User: The target is a DUF5678 domain-containing protein from Euryarchaeota: MEVEKTFMEDMKWGLDNYKSLQLKFRDLWVAIVNKEVVVAGESIKYVEEKASKLTGKGKEEIPVIFVESGAHVY

The starting nanobody, numbered sequentially along its chain, is: EVQLVESGGGVVQPGGSLRLSCAASGFTVSDNLMYWYRQAAGIERELIASITSRGTTNYVDSVKGRFTISRDNSENTMYLQMNSLRAEDTGLYYCAAYIPRNGRGREYWGQGTLVTVSS

Computed backbone of the complex, before any changes:
């Protein structure tokens, strides 16, 4: 299914750009659609639900990843 | 300092139009993921529309086709054009953004602008 290919492409984008996501979305879940973040929030269920409603895609079509802070103590 | 100020709310008849503005300071609108929310009496706040840093817009079904997000980068302002307004669109409308601050993302909100749709 082309849905599965799109999901993997967006997941790969998120992982490839993870450091950039850490600059803006630290300690947040982010939903990635068409290689960009469309929803961010503190709850995976909130992010999945809102991203699905906003885009019209099913939850299984949208990768949602947690952006860990990589903060270092000086 | 980050600030978001909504304006443009008012009283309008069903079928009418309003354009809301979200004036931003302390950050650049076009660099950030931004949202419109609304809150009707007795209902929790609802995310209704978003615009990404690339300019991609998304809408929930209840407003799709009637509401349009846009932005003007020279005025650092996001807009919500609301057409074909209905009584159920009545509520406080907020803009919001996730913005890095001290290396961490934070959600910032305006104070809201009231939209009343009544016959």
């Amino acid at each position: 299914m082309e849905v599965e290919k799109t999901f993997m492409e967006d997941m790969k984008w998120g992982l490839d750009n993870y450091k950039s996501l850490q600059l803006k979305f630290r300690d947040l879940w982010v939903a990635i659609v068409n290689k960009e973040v469309v929803v961010a929030g503190e709850s995976i269920k909130y992010v999945e639900e809102k991203a699905s409603k906003l885009t019209g895609k099913g939850k299984e079509e949208i990768p949602v990843i947690f952006v860990e802070s990589g903060a270092h103590v000086y | 300092e980050v600030q978001l100020v909504e304006s443009g709310g008012g009283v309008v008849q069903p079928g009418g139009s309003l354009r809301l503005s979200c004036a931003a300071s302390g950050f650049t609108v076009s660099d950030n993921l931004m949202y419109w929310y609304r809150q009707a009496a007795g209902i929790e706040r609802e995310l209704i529309a978003s615009i990404t840093s690339r300019g991609t817009t998304n809408y929930v079904d209840s407003v799709k086709g009637r509401f349009t997000i846009s932005r003007d980068n020279s005025e650092n302002t996001m807009y919500l054009q609301m057409n074909s307004l209905r009584a159920e669109d009545t509520g406080l409308y907020y803009c919001a953004a996730y913005i890095p601050r001290n290396g961490r993302g934070r959600e910032y909100w305006g104070q809201g602008t009231l939209v009343t749709v009544s016959s």

Reply: All structures and binding effects here are model predictions, so experiments might show something different.

User: Is binding to the target preserved, improved, or reduced following Gly105→Tyr in the binder's CDR3?

Reply: Predicted binding is reduced. The change puts a large ring where there was no side chain, but neither version has a reliable pose, so contacts cannot explain the drop. The starting design remains the parent sequence.

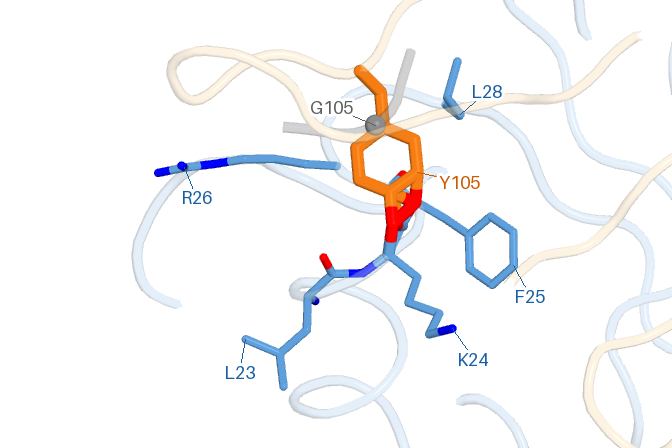
Gly105→Tyr is shown with the old residue in gray, the new one in orange, and target residues including Lys24, Arg26 and Leu28 in blue. These views use one predicted model apiece and draw its polar contacts as dashes; a bond that most other predictions lack is treated as absent in the text.

User: Is it true that Tyr35→Lys in CDR1 with Tyr59→Phe in CDR2 would leave binding unaffected?

Reply: No, binding is predicted to drop. One tyrosine gives way to a positive charge and the other loses its hydroxyl. The pose is still uncertain, so the cause is unclear, and neither change is kept.

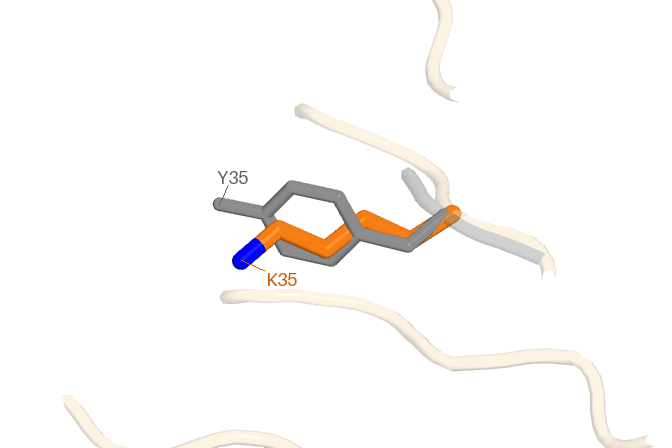
Tyr35→Lys is shown with the old binder laid onto the new pose and no target residue close enough to draw.

User: Say whether Gly103→Glu in CDR3 hurts or helps binding.

Reply: Neither, by prediction. The loop gains an acid, but there is still no dependable placement on the target to interpret. The parent sequence stays.

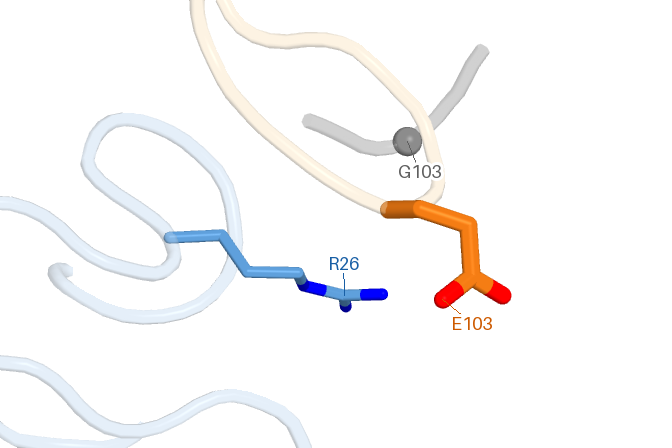
Gly103→Glu is shown near target Arg26, with the old binder laid onto the new pose.

User: Explain what Gly105→Asn does to binding.

Reply: It enhances predicted binding, and a credible pose emerges. Asn105 hydrogen-bonds to the backbone of target Lys24 and Arg26 and rests against target Leu28. Its short amide probably anchors CDR3 in a way that glycine and tyrosine do not. This becomes the parent sequence.

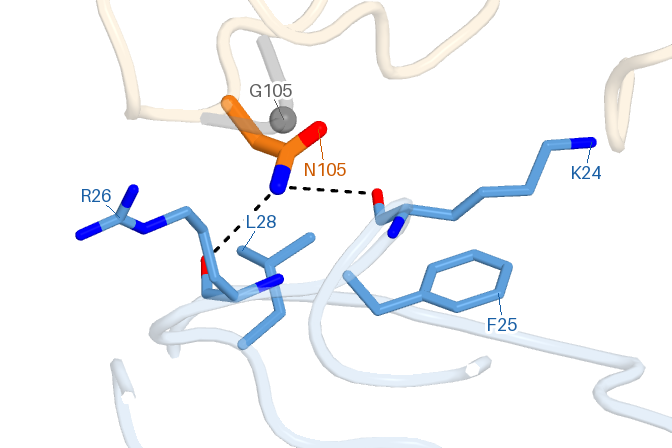
Gly105→Asn is shown beside target Lys24, Phe25, Arg26 and Leu28.

User: Would Pro100→Asp with Gly103→Arg, both in CDR3, be a step backward?

Reply: No, a large predicted step forward. Pro100 only grazes target Leu23 and Lys24, whereas Asp100 forms a salt bridge with target Arg26. Arg103 trades glycine's backbone hydrogen bond to Arg26 for packing against it, despite their like charges, and binder Tyr98 gains a hydrogen bond to target Glu42. The salt bridge is a plausible contributor, though this round isolates neither change. Both enter the parent sequence.

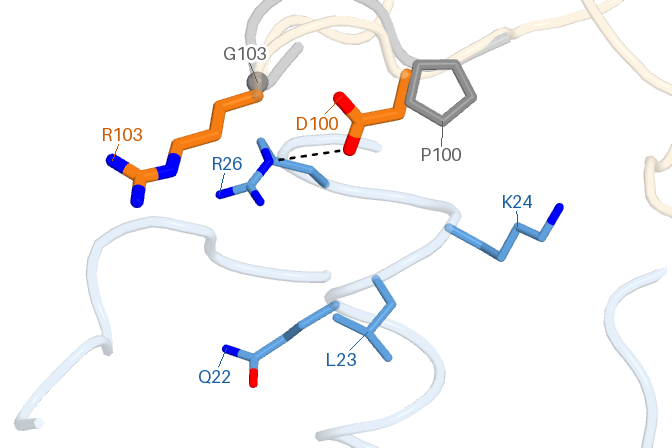
Pro100→Asp and Gly103→Arg are shown with target Gln22, Leu23, Lys24 and Arg26.

User: Is binding preserved, improved, or reduced following Arg54→Tyr in CDR2?

Reply: Reduced, in the model. Arg54 makes a salt bridge with target Glu36 and a hydrogen bond to the backbone of target Lys35. Tyrosine still lies against Glu36 but makes neither bond, and binder Thr56 loses its packing there. This acidic spot seems to suit arginine, which stays.

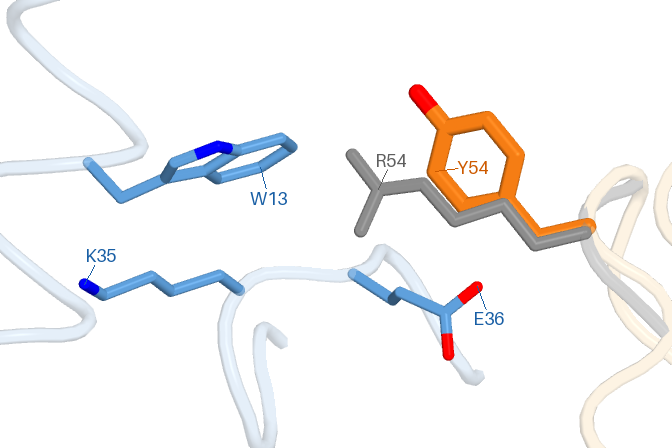
Arg54→Tyr is shown with target Trp13, Lys35 and Glu36.

User: Is it true that Asn32→His in CDR1, with Asp100→Leu, Arg103→Gly and Asn105→Gly, would leave binding unaffected?

Reply: No, predicted binding drops sharply, and the pose becomes uncertain. The changes replace Asn32, which hydrogen-bonds to target Lys24, and the CDR3 side chains gathered around target Arg26. Their separate costs are unknown, and none is kept.

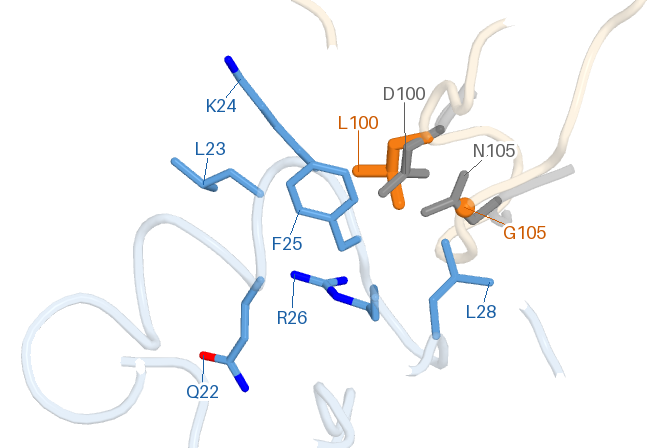
Asn105→Gly and Asp100→Leu are shown with target residues including Lys24, Arg26 and Leu28.

User: Say whether Asn32→Gln alone hurts or helps.

Reply: Neither, according to the prediction. The longer amide loses the hydrogen bond to target Lys24 and finds no lasting partner, suggesting that this bond matters little. The parent sequence keeps Asn32.

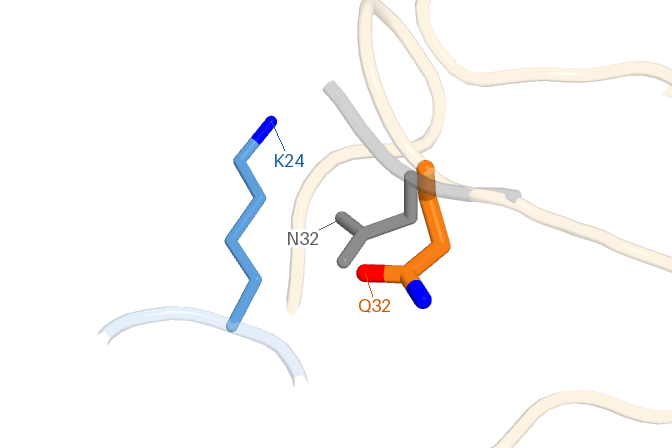
Asn32→Gln is shown beside target Lys24.

User: Explain what Asn32→Gln does together with Asn102→Ser in CDR3.

Reply: The pair leaves computed binding essentially unchanged. The bond to target Lys24 goes again, and neither residue at binder position 102 engages the target consistently. The pair is not carried forward.

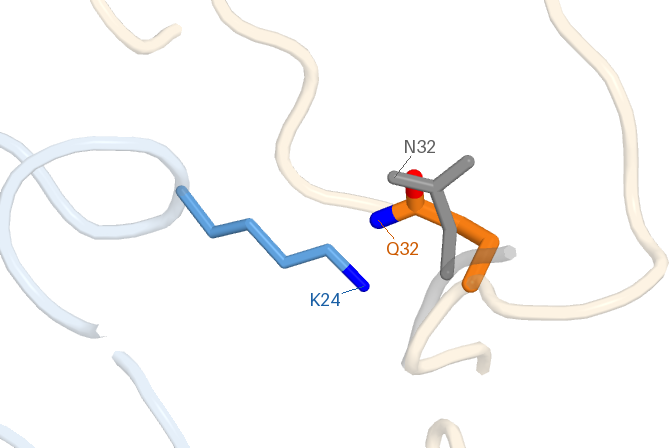
Asn32→Gln in the paired variant is shown near target Lys24.

User: Would Tyr35→Leu with Arg54→His be a step backward?

Reply: Yes, predicted binding worsens greatly, leaving no trustworthy pose. In the parent sequence, Tyr35 lies against target Val39 and hydrogen-bonds to the backbone of target Ala40. Leucine's side chain cannot make that bond, and the shorter, mostly neutral histidine is probably a poor partner for target Glu36. Either could be responsible, and both are dropped.

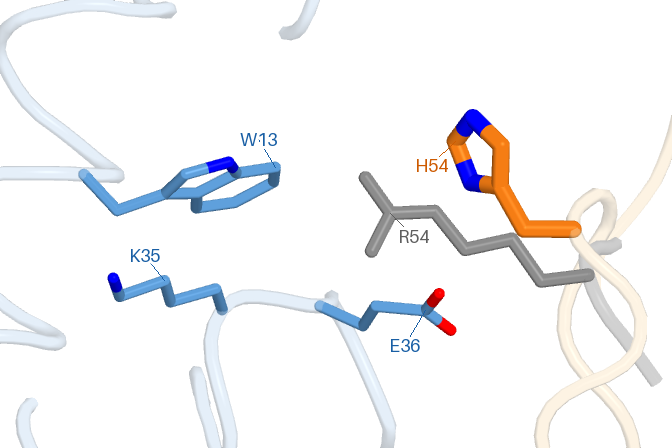
Arg54→His is shown with target Trp13, Lys35 and Glu36.

User: Is binding preserved, improved, or reduced following Asn32→Asp with Ser50→Leu in CDR2?

Reply: Greatly reduced, by prediction, with no settled pose. Ser50 just brushes target Val38 and Leu54, so leucine may crowd that space, but the new charge at binder position 32 could also matter. The parent sequence stays.

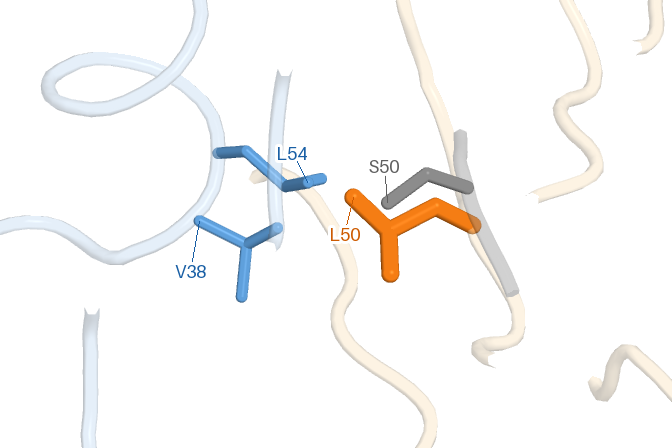
Ser50→Leu is shown with target Val38 and Leu54.

User: Is it true that Leu33→Asp in CDR1 would leave binding unaffected?

Reply: No, binding is expected to drop steeply, and the pose is no longer reliable. Leu33 sits against target Phe25, Val38 and Val39. Aspartate likely fails because burying a charge on this hydrophobic patch is costly. Leu33 stays.

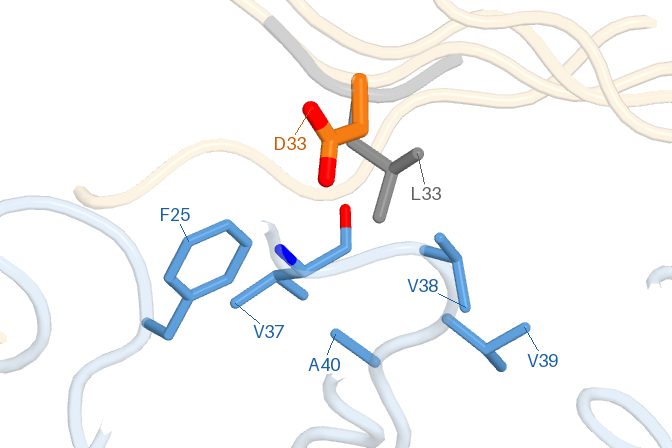
Leu33→Asp is laid onto the earlier pose, near target Phe25, Val38 and Val39.

User: Say whether Leu33→Tyr with Arg54→Asn hurts or helps.

Reply: It hurts predicted binding badly and leaves the pose in doubt. Tyrosine may be too bulky for leucine's place, and asparagine cannot form a salt bridge with target Glu36. This round cannot separate the two, and neither is kept.

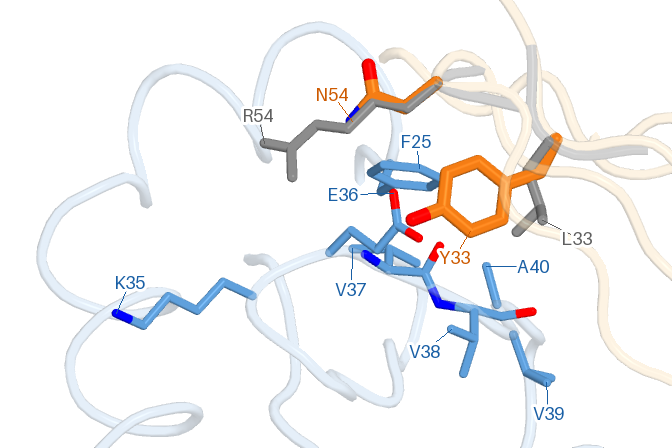
Leu33→Tyr and Arg54→Asn are laid onto the earlier pose, near target Phe25, Glu36 and Val38.

User: Explain what Asn105→Phe does to binding.

Reply: It strongly impairs modelled binding. The ring touches target Leu23 through Arg26 as well as Leu28, but asparagine's hydrogen bonds to the backbone vanish. Binder Tyr98 also loses its bond to target Glu42, and binder Arg103 its packing against Arg26. Broader contact apparently cannot replace polar anchoring, so Asn105 stays.

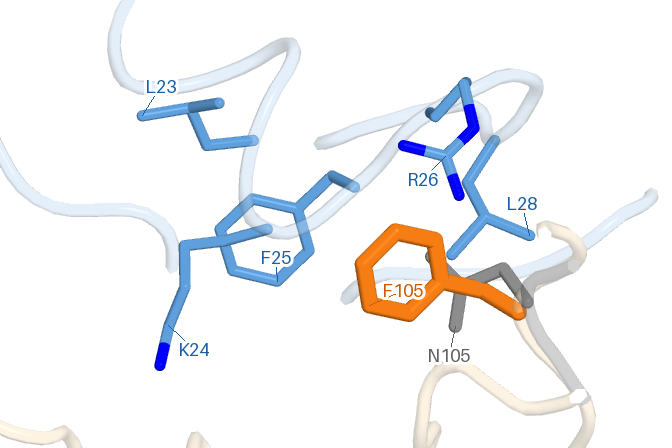
Asn105→Phe is shown with target Leu23 through Arg26 and Leu28.

User: Would Leu33→Val with Tyr35→Phe be a step backward?

Reply: Yes, a large one in the predictions. The shorter valine keeps target Phe25 but no longer reaches Val38 or Val39. Phenylalanine still meets target Val39 but lacks the hydroxyl that bonds to the Ala40 backbone, and binder Tyr98 loses its bond to target Glu42. Even conservative trimming seems costly, though each change's share is unknown. Both are dropped.

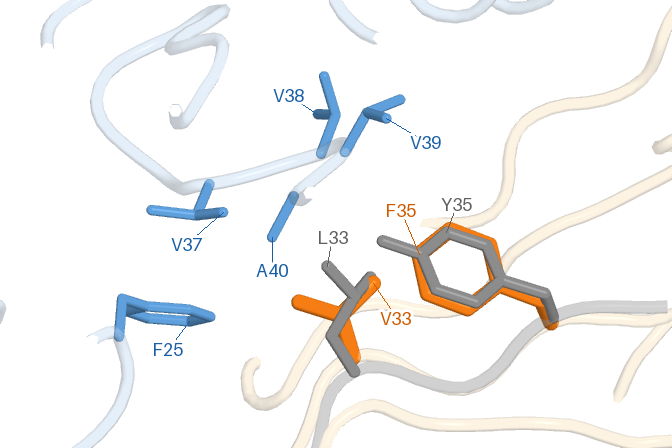
Leu33→Val and Tyr35→Phe are shown with target Phe25 and Val37 through Ala40.

User: Is binding preserved, improved, or reduced following Asn32→Gln, Thr56→Ser, Asp100→Phe and Arg103→Gly?

Reply: Predicted binding is reduced. In CDR2, Ser56 keeps the hydrogen bond to target Glu36 but loses threonine's packing. Phe100 leans on target Arg26 in place of the salt bridge, while Gln32 and Gly103 make no stable contact. The lost charge pairing and packing may both count. The parent sequence stays.

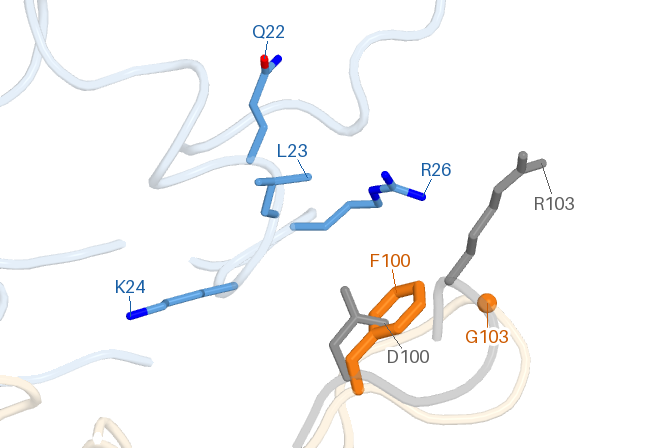
Asp100→Phe and Arg103→Gly are shown with target Gln22, Leu23, Lys24 and Arg26.

User: Is it true that Asn32→Gln, Ser53→Gln, Asn58→Tyr and Arg101→Glu would leave binding unaffected?

Reply: No, binding is predicted to rise. In CDR2, Asn58 touches only target Leu54, whereas Tyr58 spans target Val38, Leu54 and Thr55 and hydrogen-bonds to target Asn34. Gln53 reaches target Phe25, where serine had no steady partner, and binder Ser50 gains a bond to the Val38 backbone. Gln32 holds the bond to target Lys24 this time, and CDR3 position 101 remains without a regular contact.

Binder Asp31 loses its backbone bond to target Lys24, and binder Thr56 its packing on target Glu36. The wider CDR2 contact plausibly outweighs these losses, though no single change can take the credit. All four enter the parent sequence.

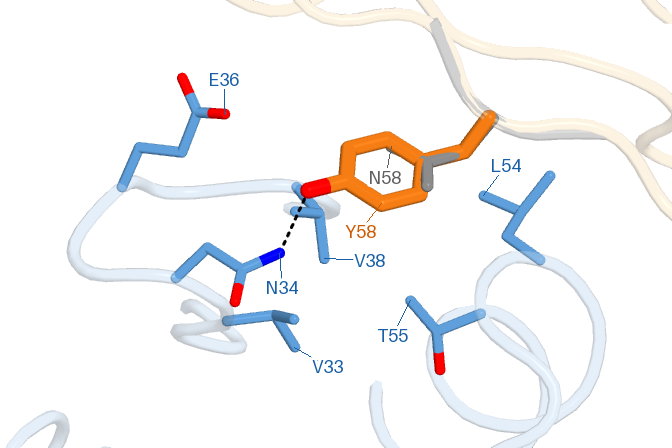
Asn58→Tyr is shown with target residues including Asn34, Val38, Leu54 and Thr55.

User: Say whether Tyr35→His, Thr52→Asp, Arg54→Lys and Arg103→Lys together hurt or help.

Reply: They hurt predicted binding severely, and no convincing pose remains. Thr52 in CDR2 hydrogen-bonds to target Glu36 and nestles against it and Val38, so aspartate there may be repelled. Histidine may fall short of target Ala40, and the lysines keep arginine's charge without its broad hydrogen-bonding group. The cause is unresolved, and none is kept.

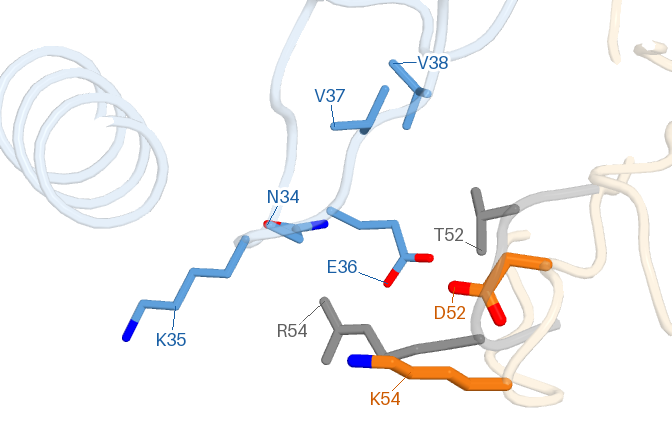
Arg54→Lys and Thr52→Asp are shown with target Asn34 through Val38.

User: Which design is best overall, and what does this target want from a binder?

Reply: The best carries Asn32→Gln, Ser53→Gln, Asn58→Tyr, Pro100→Asp, Arg101→Glu, Gly103→Arg and Gly105→Asn. It has a confidently modelled interface and is predicted to bind far better than the start.

Its sequence is: EVQLVESGGGVVQPGGSLRLSCAASGFTVSDQLMYWYRQAAGIERELIASITQRGTTYYVDSVKGRFTISRDNSENTMYLQMNSLRAEDTGLYYCAAYIDENRRNREYWGQGTLVTVSS

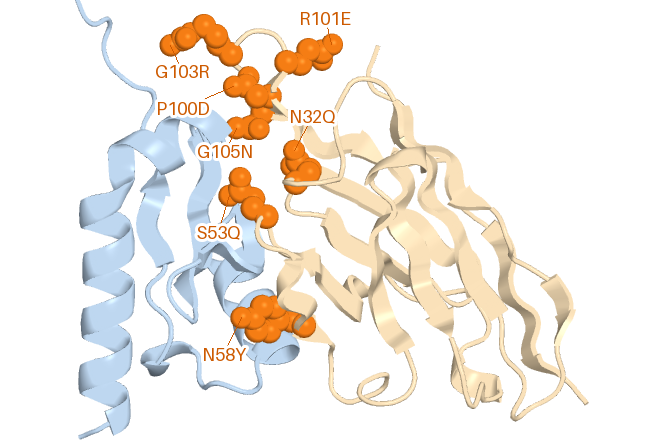
The final complex is shown with the target in pale blue, the binder in pale orange, and side chains that differ from the start as orange spheres.

The predictions favor a hydrophobic center surrounded by well-placed polar groups. In CDR1, that means leucine at 33 against target Phe25, Val38 and Val39, and tyrosine at 35 reaching the target's Ala40 backbone, although position 35 is never changed alone.

In CDR2, they favor arginine at 54, with Thr52 and Thr56, around target Glu36, probably along with a small residue at 50 and tyrosine at 58 over target Val38 and Leu54. In CDR3, they favor asparagine at 105 for the target backbone at Lys24 and Arg26, and probably an acid at 100 facing Arg26, while binder Tyr98 bonds to target Glu42. Framework Tyr37, Leu47 and Val60 meet the target helix running through Tyr46 to Leu54, but their importance is untested.

Binder position 32 tolerates either amide, and 102 accepts serine. The predictions weigh against an acid at 33, an aromatic ring at 105, giving up Arg54, and trimming Leu33 and Tyr35 together.